The target is an SCP2 domain-containing protein from unclassified Candidatus Melainabacteria, possibly a single domain of it.

Target sequence: MDDSIKVDIEGNLYFEGQKLTHDKIIEFFKKLDFEKVDDKTYQLKWQNNNQTQRINIIPEDTIFIIKDVVKESNEIKLVINDETMEKLETSTLEFNGNIPYALIKRGRIKARFNRHAAFKLGEVMLGS

Starting binder sequence: MEDYEEEFDEEEKELYEELVEELKQYGIDKKAFEKSLEENGFSEEDVRLLLRVLSKRFDGDLEPIAQAFIIILGGGGFDFEDFNFNQ

Computed backbone of the complex, before any changes:
């Protein structure tokens, strides 16, 4: 646990209480593959010379944040804070109070909509 | 720019020196490494933090630590989504 990366409610990365601020460091960790290891802990993983390297990552809520929503033709696209974009699967949409969540990465992980993305989701869902 | 390890504690300095020695096996001497850090906007604290994150998990194994630094600093040459060295 002490050797884990922590993720705050906004998706910022921390190690030992210190915020990671350099964009290349952040990109490195956010682009790694991941797997769930228990109810609250995931591992980031990468392969190195036939060895798989792993580091624990523990989110306050979700590891990934949906930061924007864009409607393109017949699809709703999610912009994720790892600089990727994917289609919203509306059947996975759920709400905790006013905060929407969806499954991303082919259903492998839940992501929280930030305030802007939640507003854009409402516009797209209602304004059609 | 001053030496990156100037404000590191003794353990961190030793790990940094070992990292520098490992990087030489990839053809990267200390001057080239530190120039790349500076050109990429790394502060002493960025290097210290990254080194501490990686060393805690890798139990001091310098090879994966050096490779992570090379990937982060080199960019472009690797598929970020797969992050795989065994090609």
């Amino acid at each position: 646990m002490d050797d884990s990366i922590k993720v705050d409610i906004e998706g910022n990365l921390y190690f030992e209480g210190q915020k990671l601020t350099h964009d290349k460091i952040i990109e490195f960790f956010k682009k790694l593959d991941f797997e769930k290891v228990d109810d609250k802990t995931y591992q980031l993983k990468w392969q190195n010379n036939n060895q798989t390297q792993r580091i624990n990552i523990i989110p306050e809520d979700t590891i990934f944040i949906i930061k924007d929503v864009v409607k393109e033709s017949n699809e709703i696209k999610l912009v994720i804070n790892d600089e990727t974009m994917e289609k919203l699967e509306t059947s996975t949409l759920e709400f905790n109070g006013n905060i929407p969540y969806a499954l991303i990465k082919r259903g492998r992980i839940k992501a929280r909509f930030n305030r802007h993305a939640a507003f854009k989701l409402g516009e797209v869902m209602l304004g059609s | 720019m001053e030496d990156y390890e100037e404000e590191f504690d003794e353990e961190e300095k030793e790990l940094y020196e070992e990292l520098v020695e490992e990087l030489k096996q990839y053809g990267i001497d200390k001057k080239a490494f530190e120039k790349s850090l500076e050109e990429n906007g790394f502060s002493e604290e960025d290097v210290r933090l990254l080194l501490r994150v990686l060393s805690k998990r890798f139990d001091g194994d310098l090879e994966p630590i050096a490779q992570a630094f090379i990937i982060i600093l080199g960019g472009g040459g690797f598929d970020f989504e797969d992050f795989n060295f065994n090609q």

All structures and outcomes here were computed rather than measured, and real binding may differ.

## Variant 1: F80M

The predicted interaction with the target was essentially unaffected by F80M. In a binder loop, F80 had rested against target K31, whereas methionine found no steady partner. Binder F83 also let go of target L32. Neither contact appeared to matter much, and the starting design remained the running best.

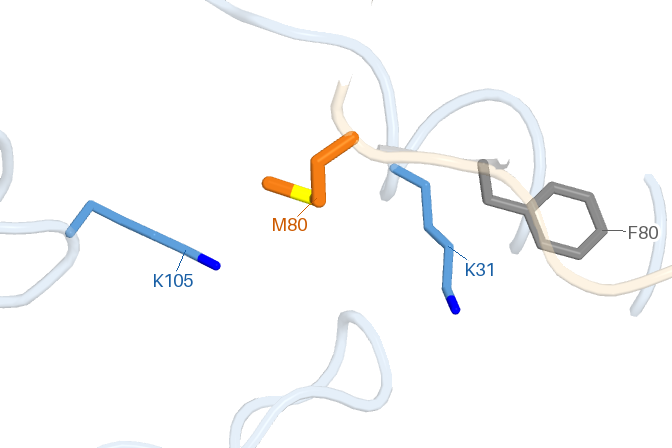
F80M near target K31 and K105, with the old side chain in gray, the new one in orange and target residues in blue. Throughout, dashed lines are the polar contacts of just the one model drawn; the text goes by what most predictions agree on, which may be fewer bonds.

## Variant 2: L49Y

In simulations of the complex, the L49Y variant was predicted to bind far less favorably than the running best. Leucine on binder helix 3 had packed against target F15, Q18 and L20, but tyrosine kept only L20. The pose shifted, and despite some new contacts elsewhere, the binder's losses included V53 against target F29 and the hydrogen bond from E63 to target N49. A larger, polar-tipped ring probably fitted this site poorly.

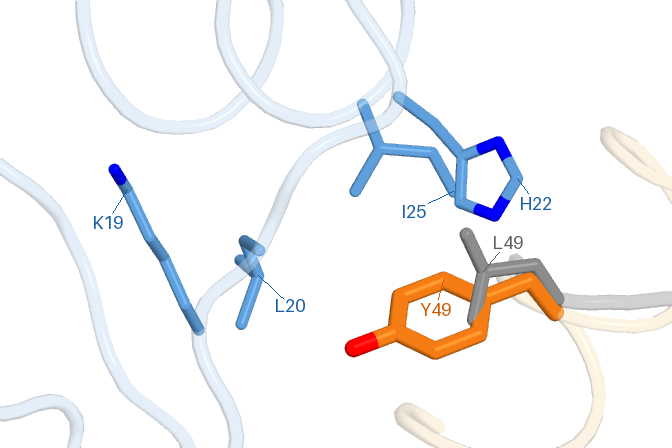
L49Y with target K19, L20, H22 and I25.

## Variant 3: E81K

The E81K variant looked like a wash in the predictions. Neither glutamate nor lysine at this binder loop position held a steady contact with the target, which probably explains why reversing the charge mattered so little. Binder F83 again left target L32 at no evident cost.

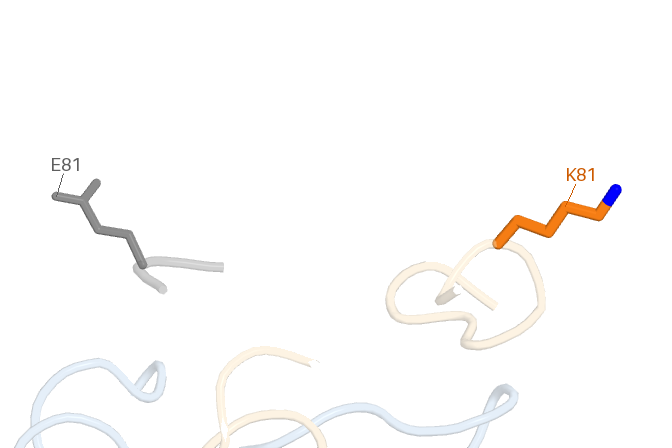
E81K, with no target residue close enough to draw.

## Variant 4: P64H

The modelled interaction was about the same with P64H. Proline on binder helix 4 had touched target Q53. Histidine kept that contact, reached target N48 and Q51, and hydrogen-bonded to the N48 backbone. Binder Q67 and I71 also met target W46, while F83 left target L32. The added contacts brought no net benefit, perhaps because polar groups pay for giving up water, and the change was not kept.

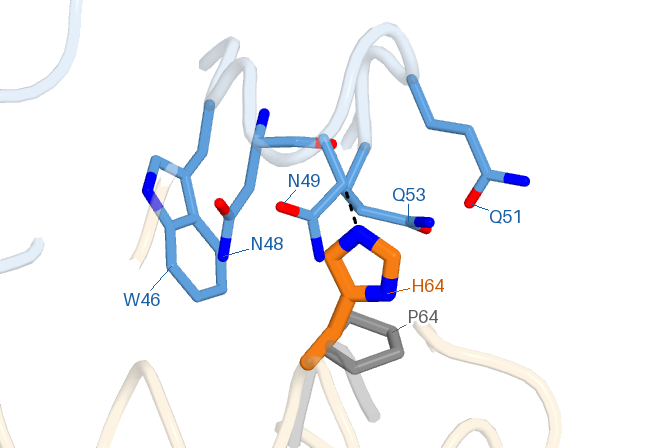
P64H among target W46, N48, N49, Q51 and Q53.

## Variant 5: L49R

Computed binding of the L49R variant was far less favorable than that of the running best. No reliable pose emerged, so arginine's contacts could not be read. Tyrosine and arginine are both longer and more polar than leucine, and their shared outcome suggested that the patch at target F15, Q18 and L20 suits a compact, nonpolar side chain.

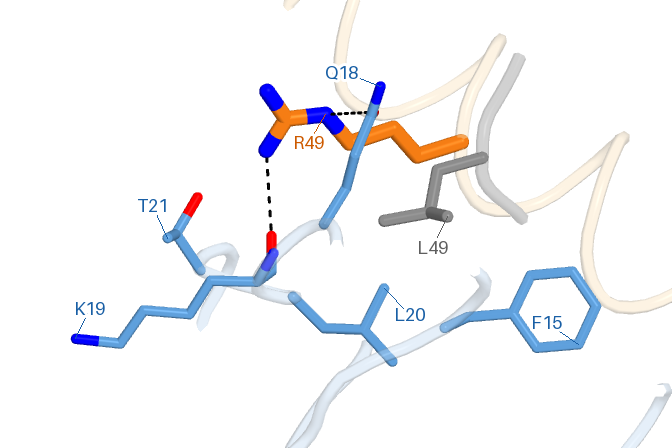
L49R beside target F15, Q18, K19, L20 and T21.

## Variant 6: D46F

D46F looked like a large step backward in the predictions. Aspartate on binder helix 3 had lain against target H22, and with phenylalanine the complex could not be modelled with confidence. The ring may have been too bulky here, or the acidic group may have been valuable next to the histidine.

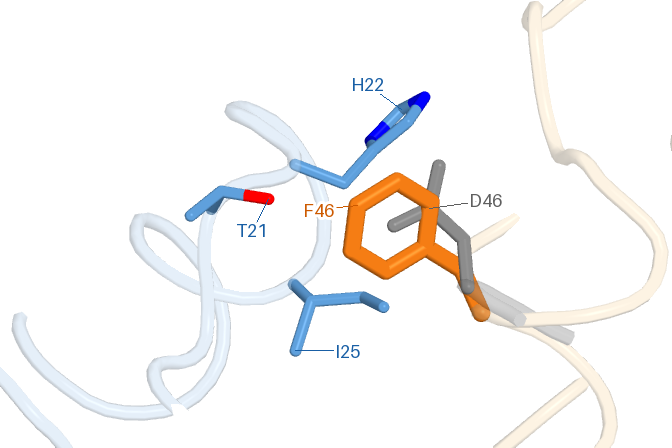
D46F next to target T21, H22 and I25.

## Variant 7: F42G/V53E

The predicted interaction suffered badly with F42G/V53E, and no dependable pose was found. Binder loop residue F42 had covered target H22 and I25, while V53 on helix 3 had sat against target I5, F15 and F29. Glycine removed a ring, and glutamate brought a charge to a hydrophobic site. Either could have been damaging, and their effects were not separated.

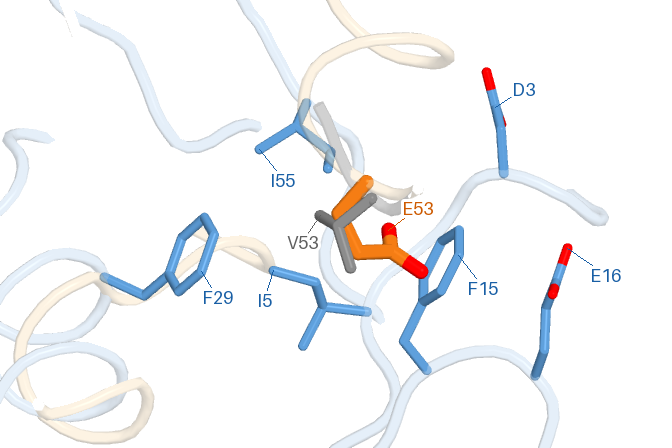
V53E laid onto the earlier design's pose, with target residues including I5, F15, F29 and I55.

## Variant 8: I72V

The I72V variant was expected from the simulations to bind about as favorably as the running best. Valine on binder helix 4 kept isoleucine's packing against target K24 and F28, so the slightly smaller branched side chain seemed sufficient. Binder F42 also reached target K24, and F83 left target L32. The running best retained isoleucine.

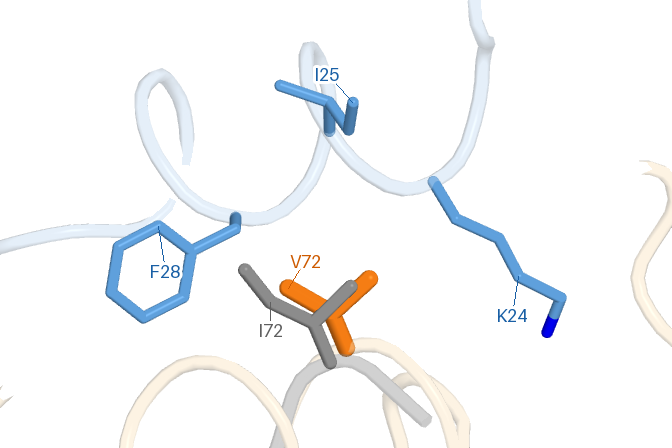
I72V against target K24, I25 and F28.

## Variant 9: F80W

The computed result for F80W was a wash. Tryptophan, like methionine earlier, did not hold the contact that binder F80 had made with target K31. Binder F85 took over from F83 against target L32. This loop appeared able to trade contacts with little consequence.

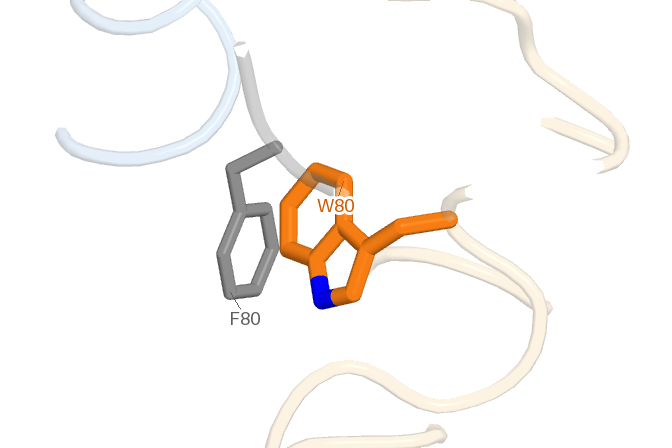
F80W, with no target residue within drawing distance.

## Variant 10: F85L

F85L left the predicted interaction essentially unaffected. Neither phenylalanine nor leucine at this position near the binder's C-terminus engaged the target steadily, so there was probably little to lose. The contact between binder F83 and target L32 dropped away once more.

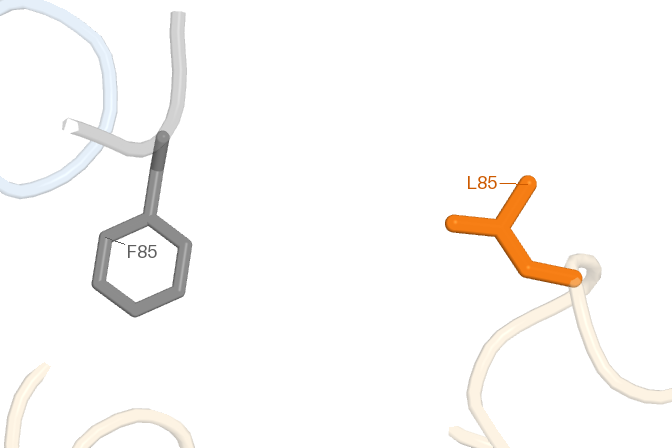
F85L, with no target residue near enough to show.

## Variant 11: F8L/L62M

The F8L/L62M variant was predicted to bind more favorably and became the running best. Neither binder position, 8 in a loop or 62 on helix 4, made steady contact with the target before or after. Binder P64 newly packed against target W46. The contacts did not really explain the gain. A subtle repacking within the binder was possible, and neither change could be credited alone.

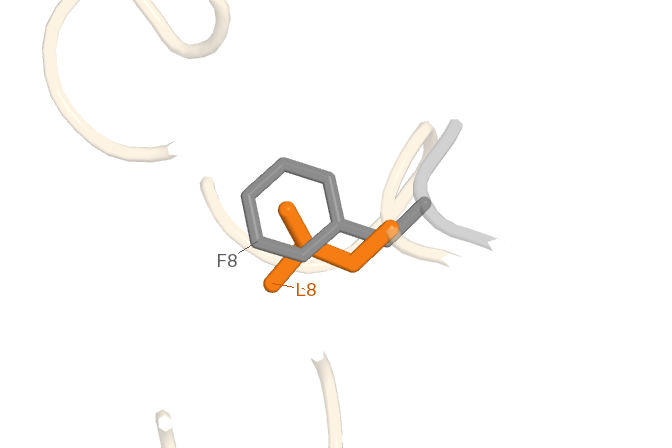
F8L, with no target residue close enough to draw.

## Variant 12: A68M

Made on the F8L/L62M design, A68M looked like a major step backward in the predictions. Methionine on binder helix 4 met target F28 and W46, just as alanine had. However, helix 3 lost packing: binder L50 left target F29, K56 left target F15, and R57 left target R54 while settling against target D3. The longer side chain may have acted as a wedge where alanine allowed a close approach.

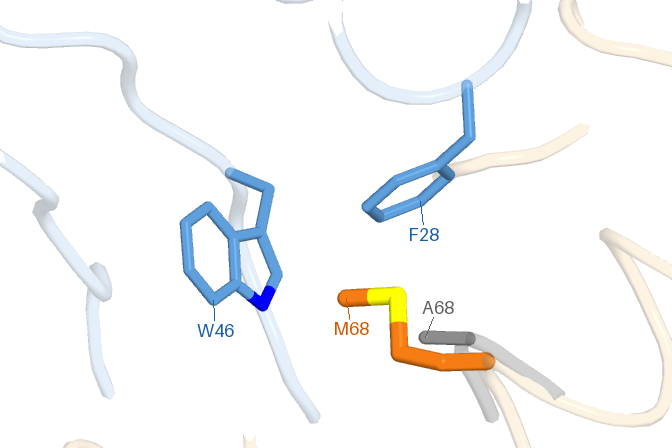
A68M against target F28 and W46.

## Variant 13: R52P/D82E

The modelled interaction suffered severely with R52P/D82E, which gave no trustworthy pose. R52 on binder helix 3 had formed a salt bridge with target E16, whereas binder loop residue D82 had only grazed target Q47 and N48. Proline was the likelier cause, since it removes the charge and tends to break helices, but it was not tested alone.

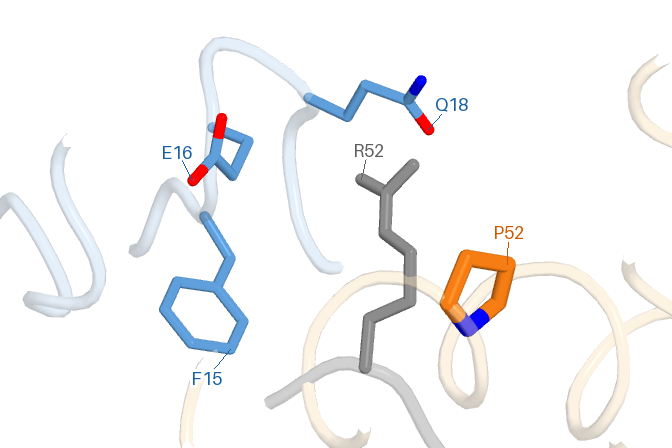
R52P near target F15, E16 and Q18.

## Variant 14: E45D/D82H

The E45D/D82H variant was predicted to bind about as favorably as the running best. On binder helix 3, E45 had hydrogen-bonded to target Q18, which the shorter aspartate scarcely reached. Histidine at binder position 82 gave up the faint contact with target Q47 and N48. Elsewhere, binder L49 left target F15, while binder R57 packed on target D3 and binder Q67 and I71 on target W46. The hydrogen bond seemed dispensable, though those gains may have offset its loss.

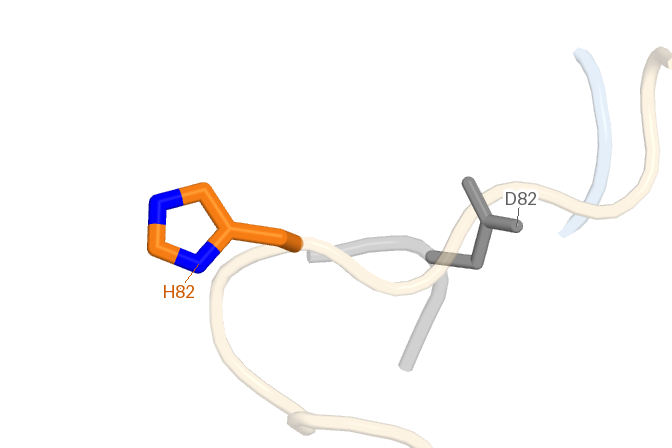
D82H, with no target residue within drawing distance.

## Variant 15: F83E

F83E looked like a wash in the modelled complex. Binder F83 had packed against target W46, and glutamate made no steady contact. Tolerance of so drastic a swap suggested that this loop contributed little.

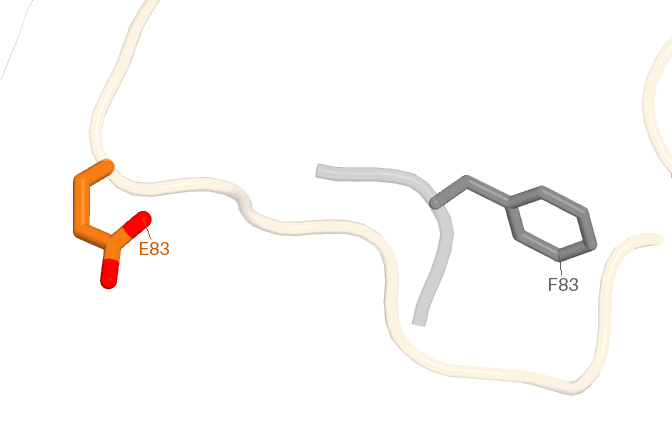
F83E, with no target residue near enough to show.

## Variant 16: N40D/F42I

The predicted interaction suffered with N40D/F42I. On binder helix 2, aspartate kept asparagine's backbone hydrogen bond to target H22 and replaced the hydrogen bond to target K24 with a salt bridge. Isoleucine at binder position 42 kept target H22 but lost I25. Binder D46 moved from target H22 to I25, which binder I72 also reached. Binder V53 left target F29, and R57 lost its salt bridge to target D3. Losing the ring may have outweighed the new charge pair, though neither change was isolated.

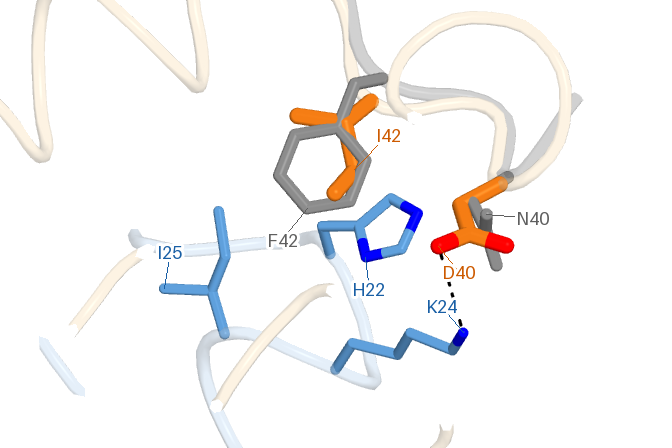
N40D/F42I with target H22, K24 and I25.

## Variant 17: R57M

In simulations, the R57M variant was predicted to bind more favorably than the running best, which it replaced. Arginine on binder helix 3 had formed a salt bridge with target D3 and packed against target R54 and I55. Methionine gave up the bridge, kept the packing and added target Q53. Binder I71 gained target W46, while K56 lost its salt bridge to target E16 and P64 left target Q53. A flexible, uncharged side chain probably suited this spot because target I55 and the nearby F29, L32 and L44 are hydrophobic.

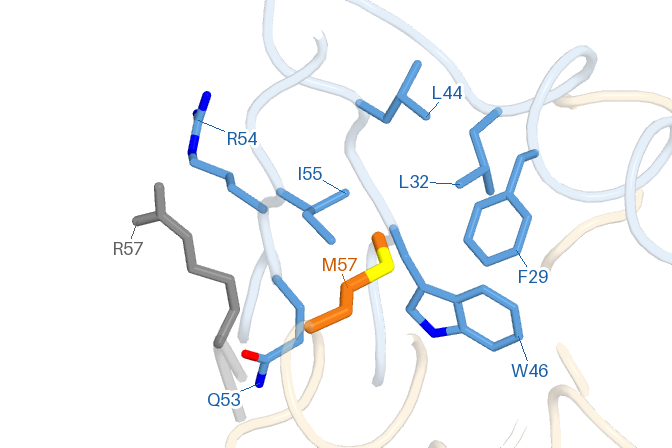
R57M among target F29, L32, L44, W46, Q53, R54 and I55.

## Variant 18: P64L

Added to the R57M design, P64L looked like an improvement in the predictions and became the running best. Proline on binder helix 4 had by then only brushed target W46 and N48. Leucine packed against both and against target Q53. Histidine had also extended the contacts here without benefit, so nonpolar packing may have been what counted, although the two were tried on different backgrounds.

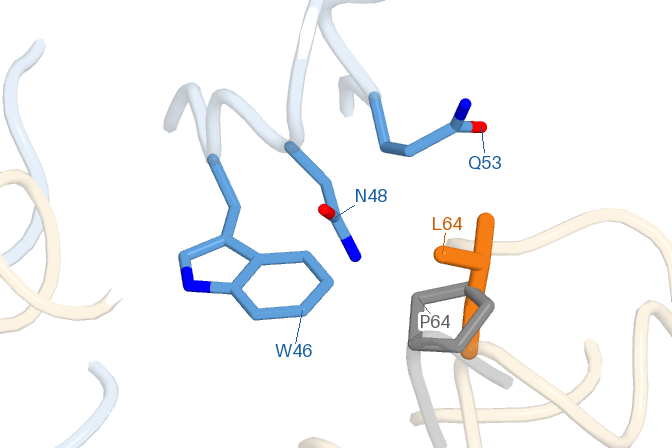
P64L against target W46, N48 and Q53.

## Variant 19: F85D

The computed interaction was essentially unaffected by F85D, which was not kept. Binder F85 had only skimmed target N49, and aspartate had no steady partner. As with leucine earlier, the position seemed too peripheral to matter.

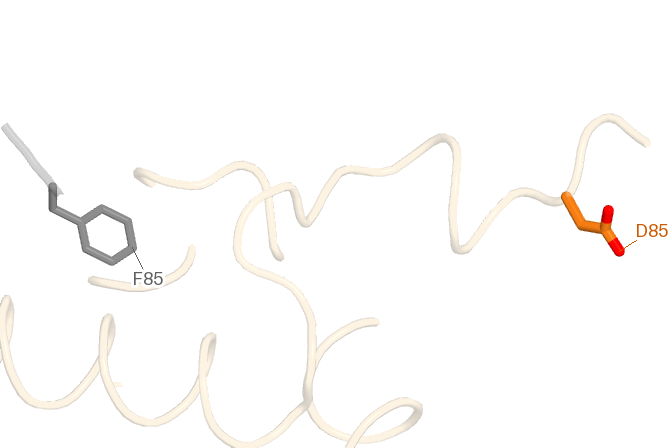
F85D, with no target residue close enough to draw.

## The final design and what the predictions favor

The best design overall carried F8L/R57M/L62M/P64L. It was predicted to bind far more favorably than the start, with a confidently modelled interface.

Final binder sequence: MEDYEEELDEEEKELYEELVEELKQYGIDKKAFEKSLEENGFSEEDVRLLLRVLSKMFDGDMELIAQAFIIILGGGGFDFEDFNFNQ

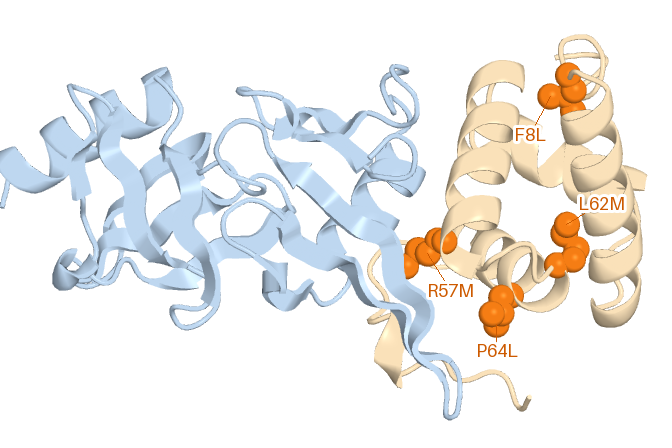
The final complex, with the target in pale blue, the binder in pale orange and the side chains that differ from the start as orange spheres.

The predictions favored a closely fitted hydrophobic interface carried by binder helices 3 and 4. On helix 3, that meant L49 against target F15, Q18 and L20, L50 against target I25 and F29, and V53 against target I5, F15 and F29. Uncharged methionine was preferred to arginine at binder position 57, where it finally packed against target L32, K45, R54 and I55. Binder L54 and F58, which were never varied, met target F29 and W46 respectively. On helix 4, the favored side chains were leucine at 64 against target W46, N48 and Q53, a small alanine at 68 against target F28, and isoleucine or valine at 72 against target K24 and F28.

Around this core, the predictions supported keeping binder D46 against target H22. On the weaker evidence of paired changes, they also supported binder N40 and F42 at target H22, K24 and I25, the salt bridge from binder R52 to target E16, and the L8/M62 pair away from the interface.

The changes to avoid were larger or more polar side chains at binder position 49, added bulk at 46 or 68, and probably a charge at 53 or a proline at 52. Changes in the binder's C-terminal loop offered no predicted gain, and an extra hydrogen bond or salt bridge did not guarantee one.